Substitutions in a minibinder against an actinomycete TfoX/Sxy family protein

Target, a TfoX/Sxy family protein from Actinomycetes (possibly a single domain): MAYDEVLADRVREQLEPEGVAAKKMFGGITFMLQGNALANVYEEGLMVRVGPDGMDDALARPGARPFVFRGKEQKGWVVLAEEILDDDVLEDWLTWAMEVTAELPPK

Starting design, an 85-residue minibinder: GEEGLSEEEMARIESMLMDQLNELSEKVIEAIKKSENSEDYEELREMLMDLHYMLLQEPSEGELKYIQKMMKIIEKAFEEAKKKQ

Folding the sequences together gives this model.
Amino acid sequence: MAYDEVLADRVREQLEPEGVAAKKMFGGITFMLQGNALANVYEEGLMVRVGPDGMDDALARPGARPFVFRGKEQKGWVVLAEEILDDDVLEDWLTWAMEVTAELPPK
Amino acid sequence: GEEGLSEEEMARIESMLMDQLNELSEKVIEAIKKSENSEDYEELREMLMDLHYMLLQEPSEGELKYIQKMMKIIEKAFEEAKKKQ
Repeated sequence: MAYDEVLADRVREQLEPEGVAAKKMFGGITFMLQGNALANVYEEGLMVRVGPDGMDDALARPGARPFVFRGKEQKGWVVLAEEILDDDVLEDWLTWAMEVTAELPPK
Repeated sequence: GEEGLSEEEMARIESMLMDQLNELSEKVIEAIKKSENSEDYEELREMLMDLHYMLLQEPSEGELKYIQKMMKIIEKAFEEAKKKQ
């Protein structure tokens, strides 16, 4: 799978100071906080965890869509359109994803 | 309650399955790159991605058991596919 390496580098730069690890998976990058994935940069684009309770609010924002793989919606995750991801927007989404993911038990 | 897996036990199993899934997917992806007939491997890769995304959605205890079972099935299918090469 091919992924947007420039976008992945942007995500890494914002998350690295926060103690988030990057792990290579399925030909792309998964970003992990305390063993829990909070974001993926894969061929499908940038996916971020907002949790099941956050989906309605997330989908009301411009450029967010449900993440669908092989006809199945992946609950608690949204795909973000690259066109809307300036640095401030990206920061807001990643901050939200970190807050949601931090509520999960460490692994 | 207490008869089921604790939150800590669930987290440990999730972590173990994530590691095993990553290891197997790397092997399958490498086999796809090296194989002249990769169709069987590509199907296994897609099945592994289904399990990966299921694991990312805070799986229930039943879903974790399903993932464990499917990982074993996929691993066996991968070994059988390698023998056909």

The site on the target combined strand residues, including M25, Y42, R49 and W77, with loops carrying F26, F67, F69, R70, Q74 and K75, and a tail ending at K107. The binder's first helix ran past the target's tail, M25 and F26. Its second helix faced the aromatic residues and R70, and the following loop reached Q74 and K75. Nothing was measured in a lab: every structure and every effect described here came from computation. Each step was made on the running best and compared with it.

Step 1 was M49V. Binder M49, in the second helix, lay against target M1, F26 and F69. The substitution was strongly disfavored by the calculation, and no reliable binding arrangement emerged. Valine is short, branches close to the backbone and suits helices poorly, so it probably could not fill the space between the rings.

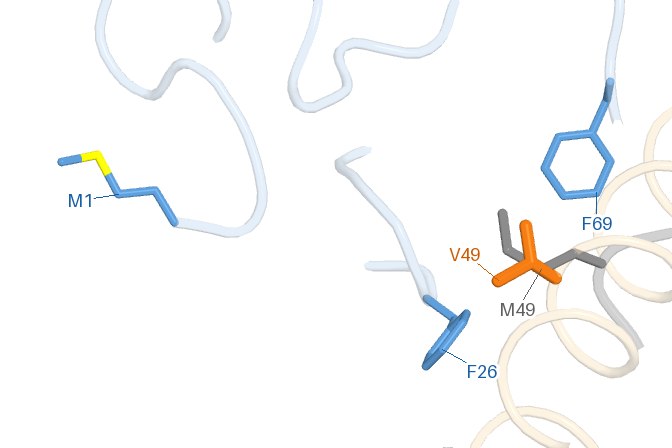
M49V near target M1, F26 and F69, with the old side chain in gray, the new one in orange and target residues in blue. Throughout, dashed lines are the polar contacts of just the one model drawn; the description keeps to bonds found in a majority of the models.

Step 2 combined D19E and E46V. Binder D19, in the first helix, formed a salt bridge with target K23, and E46, in the second, both touched and paired with target R70. Predicted affinity was essentially unchanged, and neither substitution was kept. E19 preserved its salt bridge, while V46 leaned on R70 without one. That charge pair appeared dispensable here, unless the two changes offset each other.

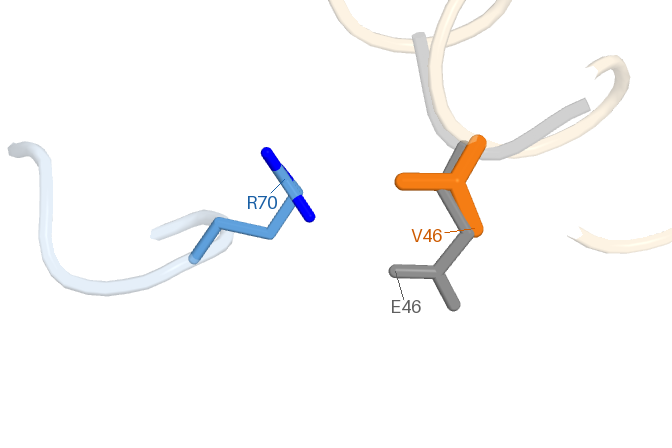
E46V beside target R70.

Step 3 tried L48F, where the binder's second-helix leucine touched target F26. Predicted affinity was lower. F48 still met F26, but binder L21 shifted from F26 to target M25, and R45 came against F26. Binder H52 left F26 and traded its hydrogen bond to target Y42 for one to T30. The larger ring seemed to have disturbed the fit around F26.

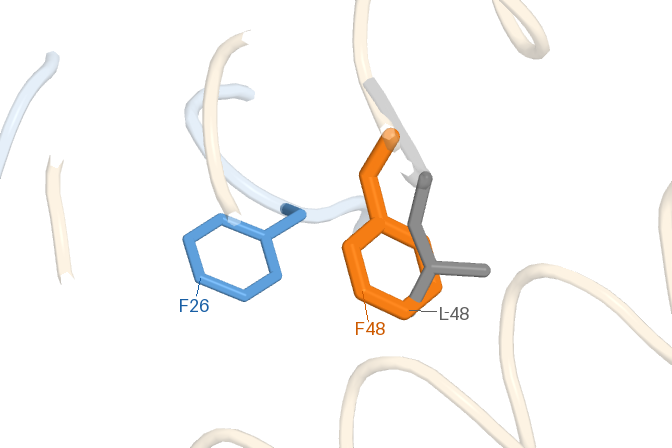
L48F at target F26, with the old binder laid onto the new pose.

Step 4 was Y53N. The tyrosine, on the binder's second helix, rested against target Y42, F67, F69 and Q74. This change was predicted to diminish binding. N53 reached only F67 and Q74, and binder L21 and H52 lost touch with target F26, although R45 gained it. A small polar amide was probably a poor cover for this aromatic patch.

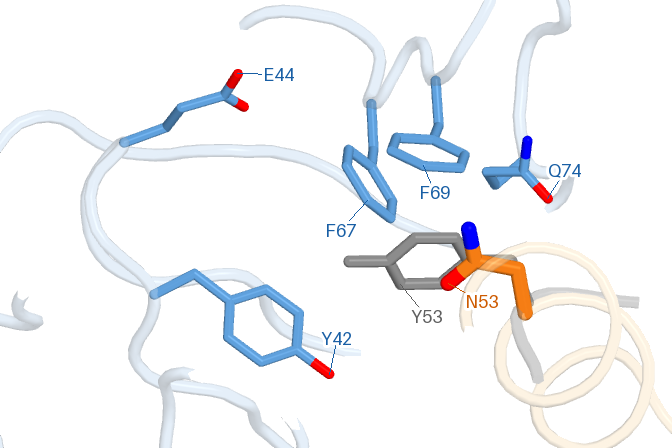
Y53N among target Y42, F67, F69 and Q74.

Step 5 tried M49R, replacing the binder methionine that met target M1, F26 and F69. By the model, the design was far less likely to bind, and it could not be placed on the target with confidence. Arginine has ample length, but burying its charge in nonpolar surroundings was presumably costly.

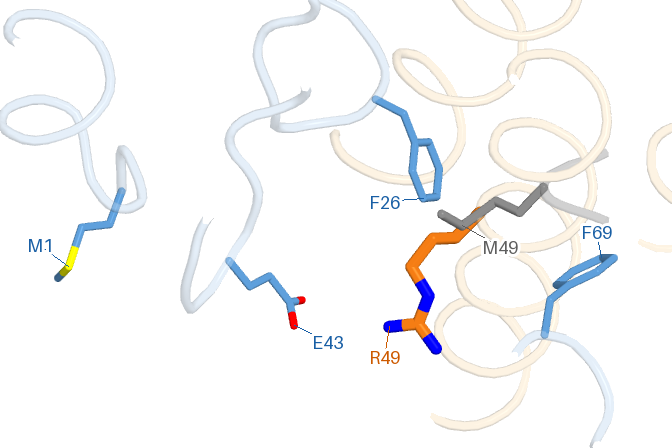
M49R near target M1, F26, E43 and F69.

Step 6 paired I29G with L56G. Binder I29, in the first helix, touched target F26. L56, at the end of the second, lay on target W77 and made backbone hydrogen bonds to target R49 and W77. The pair was computed to be highly unfavorable, with no dependable pose. Glycine removes hydrophobic surface and loosens helices, so either substitution could have been responsible.

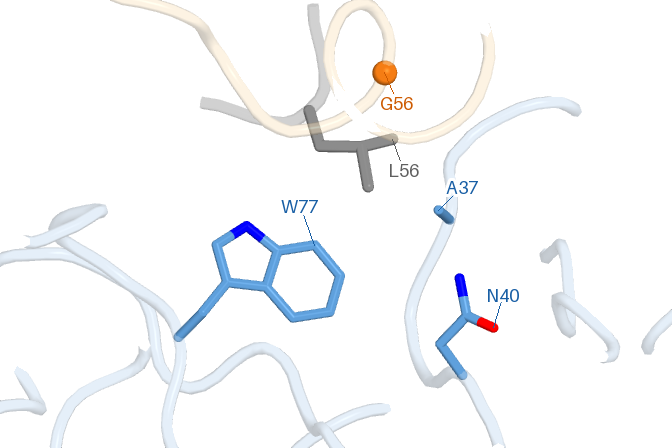
L56G near target A37, N40 and W77.

Step 7 was E46T, at the binder glutamate that contacted target R70 and formed a salt bridge with it. The calculation disfavored it. T46 still touched R70 but lacked the charge, and binder D50 no longer packed against that arginine. Since valine had been tolerated alongside D19E, the missing salt bridge was an incomplete explanation, and the change at D50 may have contributed.

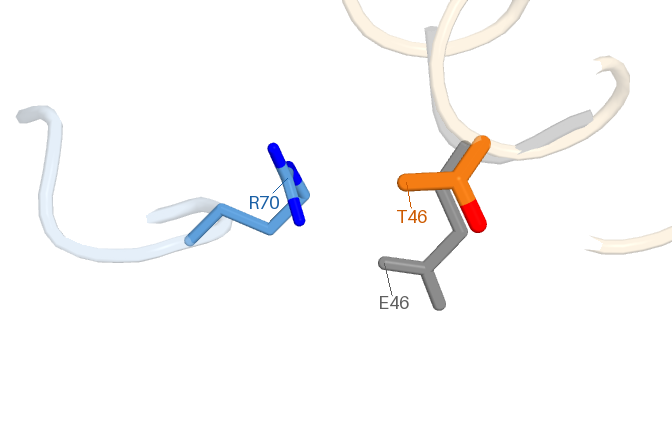
E46T beside target R70.

Step 8 combined H52F and Y53L in the second helix. Binder H52 lay against target M25 and F26 and hydrogen-bonded to Y42, while binder Y53 covered target Y42, F67, F69 and Q74. Predicted affinity was higher, and this design became the running best. F52 kept M25 and F26 without the hydrogen bond, and L53 kept F67, F69 and Q74. Wholly nonpolar side chains plausibly suited this greasy surface better, though neither substitution could be credited separately.

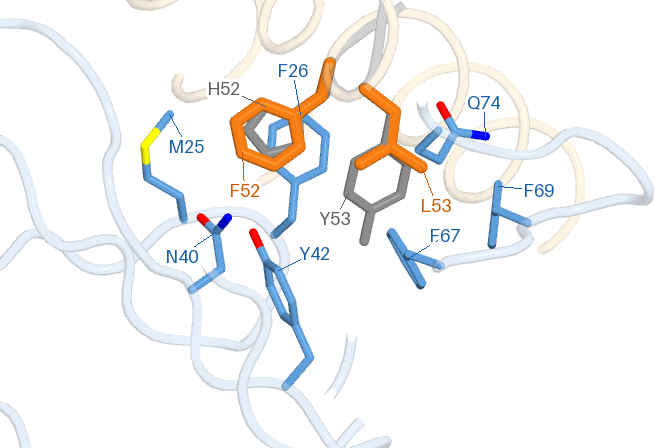
H52F and Y53L facing target M25, F26, Y42, F67, F69 and Q74.

Step 9 tried F52W with L53V. Binder F52 touched target M25 and F26, and L53 touched target F67, F69 and Q74. The calculation had no real preference, so F52 and L53 stayed. Both new residues retained those partners, and W52 also reached target N40. Elsewhere, binder E58 gained a salt bridge to target R49 as L56 lost its backbone hydrogen bond there, among other shifts. A larger residue next to a smaller one may have balanced out.

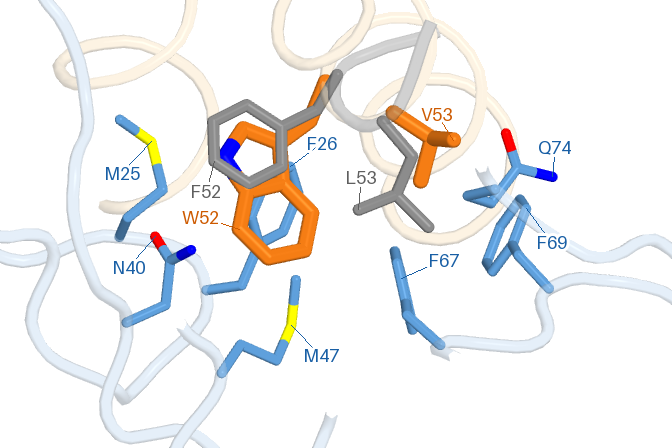
F52W and L53V near target M25, F26, N40, F67, F69 and Q74.

Step 10 was R45H, at a second-helix position with no consistent target contact. It was predicted to boost binding and was carried forward. H45 settled against target M1 and F26, while binder I29 lost its contact with F26. A compact ring may have bordered the phenylalanine better than a long, mobile arginine.

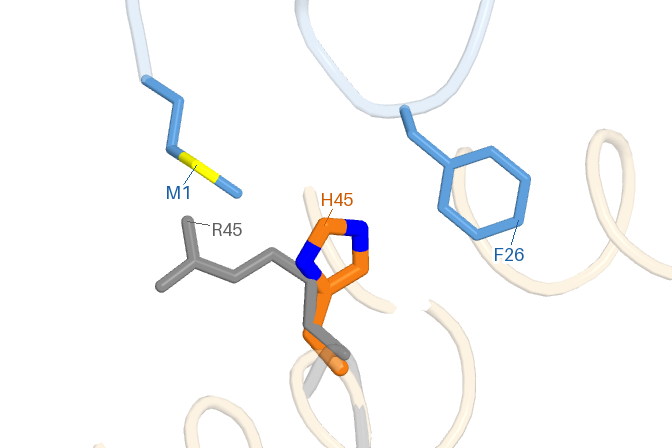
R45H beside target M1 and F26.

Step 11 combined A11L and E14P in the first helix. Binder A11 only grazed target P106 and K107, while E14 lay along K107 and formed a salt bridge with it. The pair was computed to be unfavorable. L11 just brushed K107, and P14 touched it with no charge to offer. The lost salt bridge and proline's tendency to break helices were plausible causes, although a cost from leucine could not be excluded.

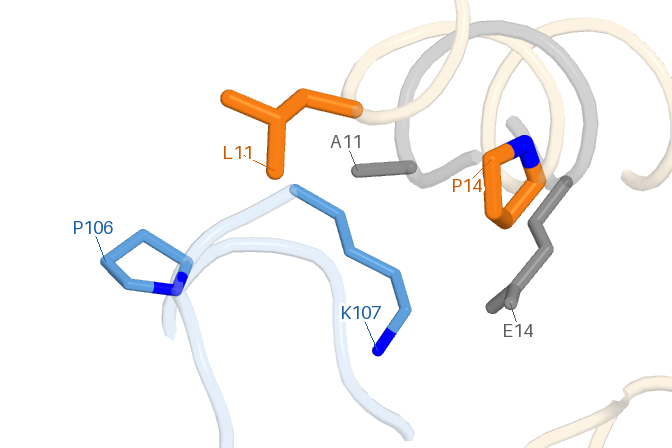
A11L and E14P near target P106 and K107.

Step 12 paired N22D with M49L. Binder N22, in the first helix, touched target M25 and hydrogen-bonded to the backbone of K24 and F26. Binder M49 sat against target F26 and F69. The result was less likely to bind, by the model. D22 stayed on M25 and formed a salt bridge with target K23, but lost the backbone bonds, perhaps because aspartate lacks the amide's hydrogen bond donor. L49 kept both aromatic partners, and its share of the effect remained unknown.

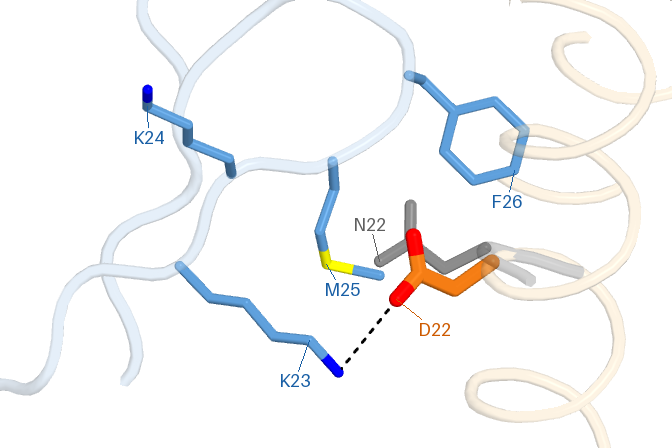
N22D near target K23, K24, M25 and F26.

Step 13 was E23K in the binder's first helix, where the glutamate made no lasting contact with the target. The calculation favored it, and it joined the running best. Binder K23 made no lasting contact either, so the interface did not explain the gain. An effect on the binder's overall charge or helix stability was possible.

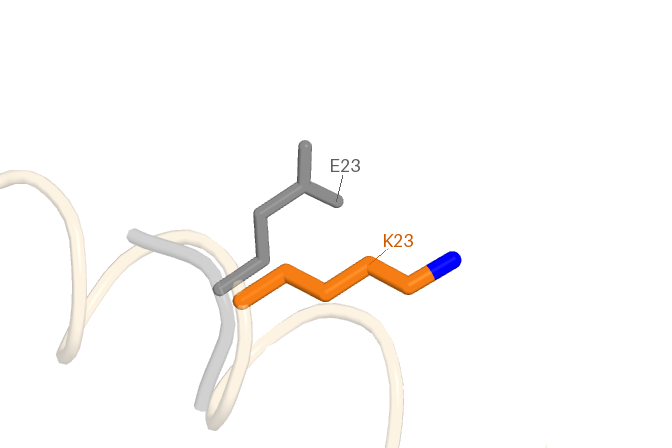
E23K, with no target residue close enough to be drawn.

Step 14 combined E3R and M49V. Binder E3, in the opening loop, had no regular target partner, while M49 now contacted target F26, Y42 and F69. Predicted affinity was lower. R3 found no partner, V49 fell short of Y42, and binder L48 lost target F26. The valine was the likelier cause, given step 1.

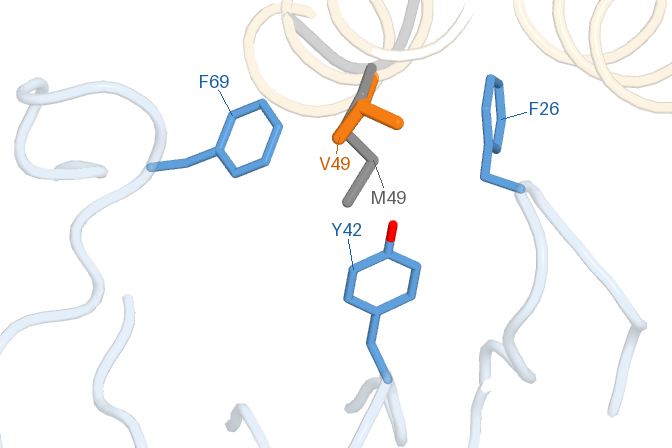
M49V near target F26, Y42 and F69.

Step 15 tried Q57N, in the loop after the binder's second helix. The glutamine lay against target Q74 and K75, hydrogen-bonding to Q74 and to the K75 backbone. The substitution was predicted to diminish binding sharply. N57 hydrogen-bonded to target Q74 and W77, but lost the packing and the bond to K75, and binder L56 lost its backbone bond to W77. An amide one carbon shorter apparently could not sustain the same network.

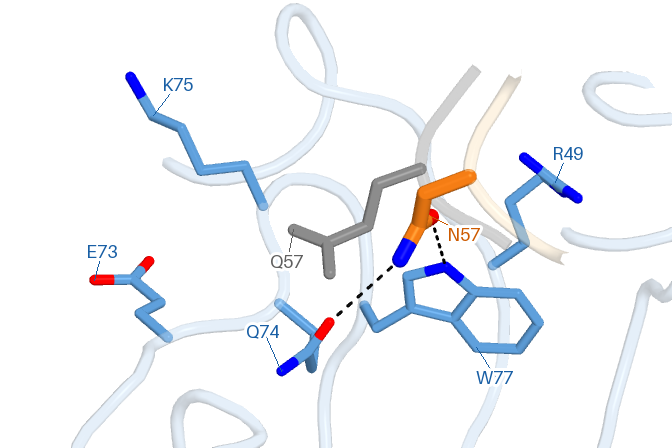
Q57N near target R49, Q74, K75 and W77.

Step 16 made M49V alone, with the binder methionine again starting against target F26, Y42 and F69. It was disfavored by the calculation. V49 kept only F69. Binder L48 lost target F26, F52 lost M25 and E58 lost L104, and new contacts from binder N22 to F26 and I29 to M1 evidently did not compensate. Valine thus carried a cost without E3R, probably for lack of reach.

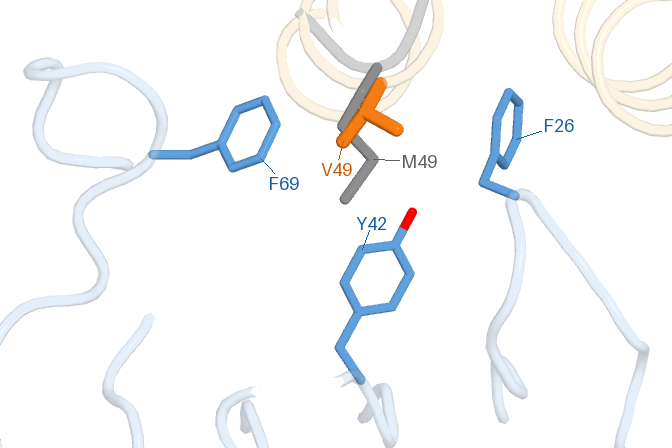
M49V among target F26, Y42 and F69.

Step 17 paired A31M with E46Y. Binder A31, in the first helix, had no persistent target contact, and E46 packed and formed a salt bridge with target R70. By the model, this design was less likely to bind. M31 gained no partner, and Y46 touched R70 without the charge pair. That loss may have mattered, but it had been tolerated in step 2, and A31M could have acted within the binder.

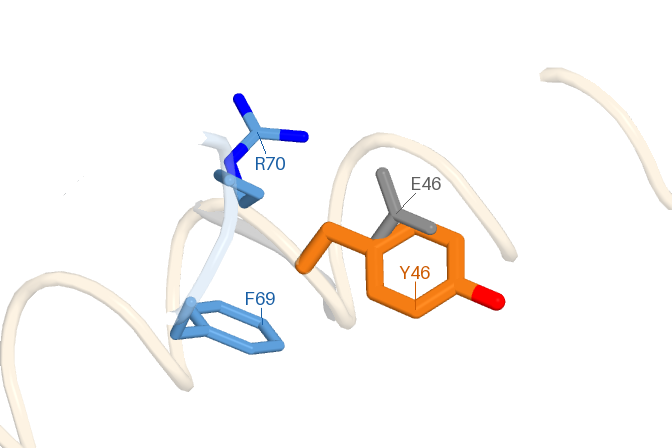
E46Y near target F69 and R70.

Step 18 was L53V, where the binder leucine rested on target F67, F69 and Q74. Predicted affinity was much lower. V53 kept the same partners, yet binder E46 lost its packing on target R70, M49 on Y42 and Q57 on K75, while I29 gained M1. The shorter side chain seemed to unsettle its neighbors. Its tolerance in step 9 suggested that W52 had compensated, although the designs also differed at positions 23 and 45.

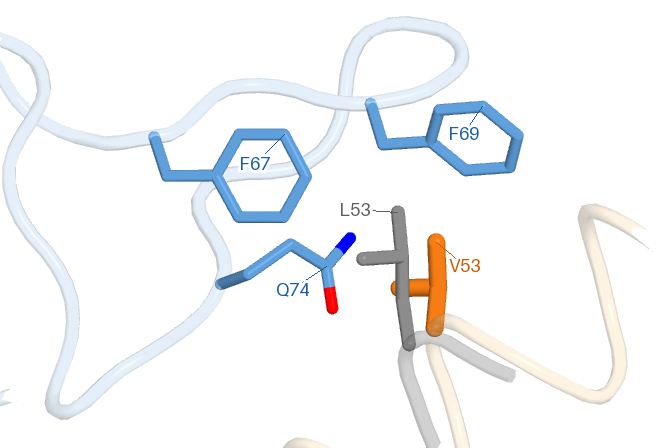
L53V against target F67, F69 and Q74.

The best design overall came from step 13 and carried E23K, R45H, H52F and Y53L. Its modelled interface was confident, and its predicted affinity was much higher than that of the starting design.

Final design: GEEGLSEEEMARIESMLMDQLNKLSEKVIEAIKKSENSEDYEELHEMLMDLFLMLLQEPSEGELKYIQKMMKIIEKAFEEAKKKQ

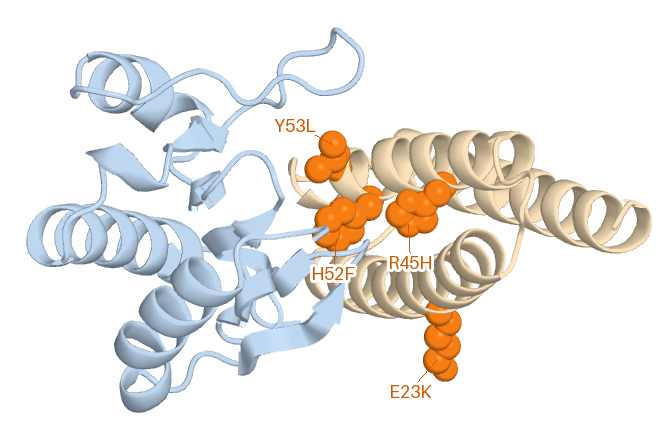
The final complex, with the target in pale blue, the binder in pale orange and the side chains that differ from the start as orange spheres.

The predictions favored a close nonpolar fit over target M25, F26, Y42, F67 and F69. On the binder, that meant a long, flexible, uncharged methionine at 49, phenylalanine at 52 together with leucine at 53, and leucine at 48 with histidine at 45 beside target F26. Glutamine at 57 had the length to hydrogen-bond with target Q74 and the K75 backbone. Lysine at 23 was favored without any steady contact.

Other features were retained on weaker evidence: hydrophobic I29 and L56, the N22 amide against the target backbone, and acidic E14 and E46 facing target K107 and R70. The predictions argued against valine or arginine at 49, phenylalanine at 48, asparagine at 53 or 57, threonine at 46, and valine at 53 as a lone change. Designs that put glycine or proline into the contacting helices were also disfavored.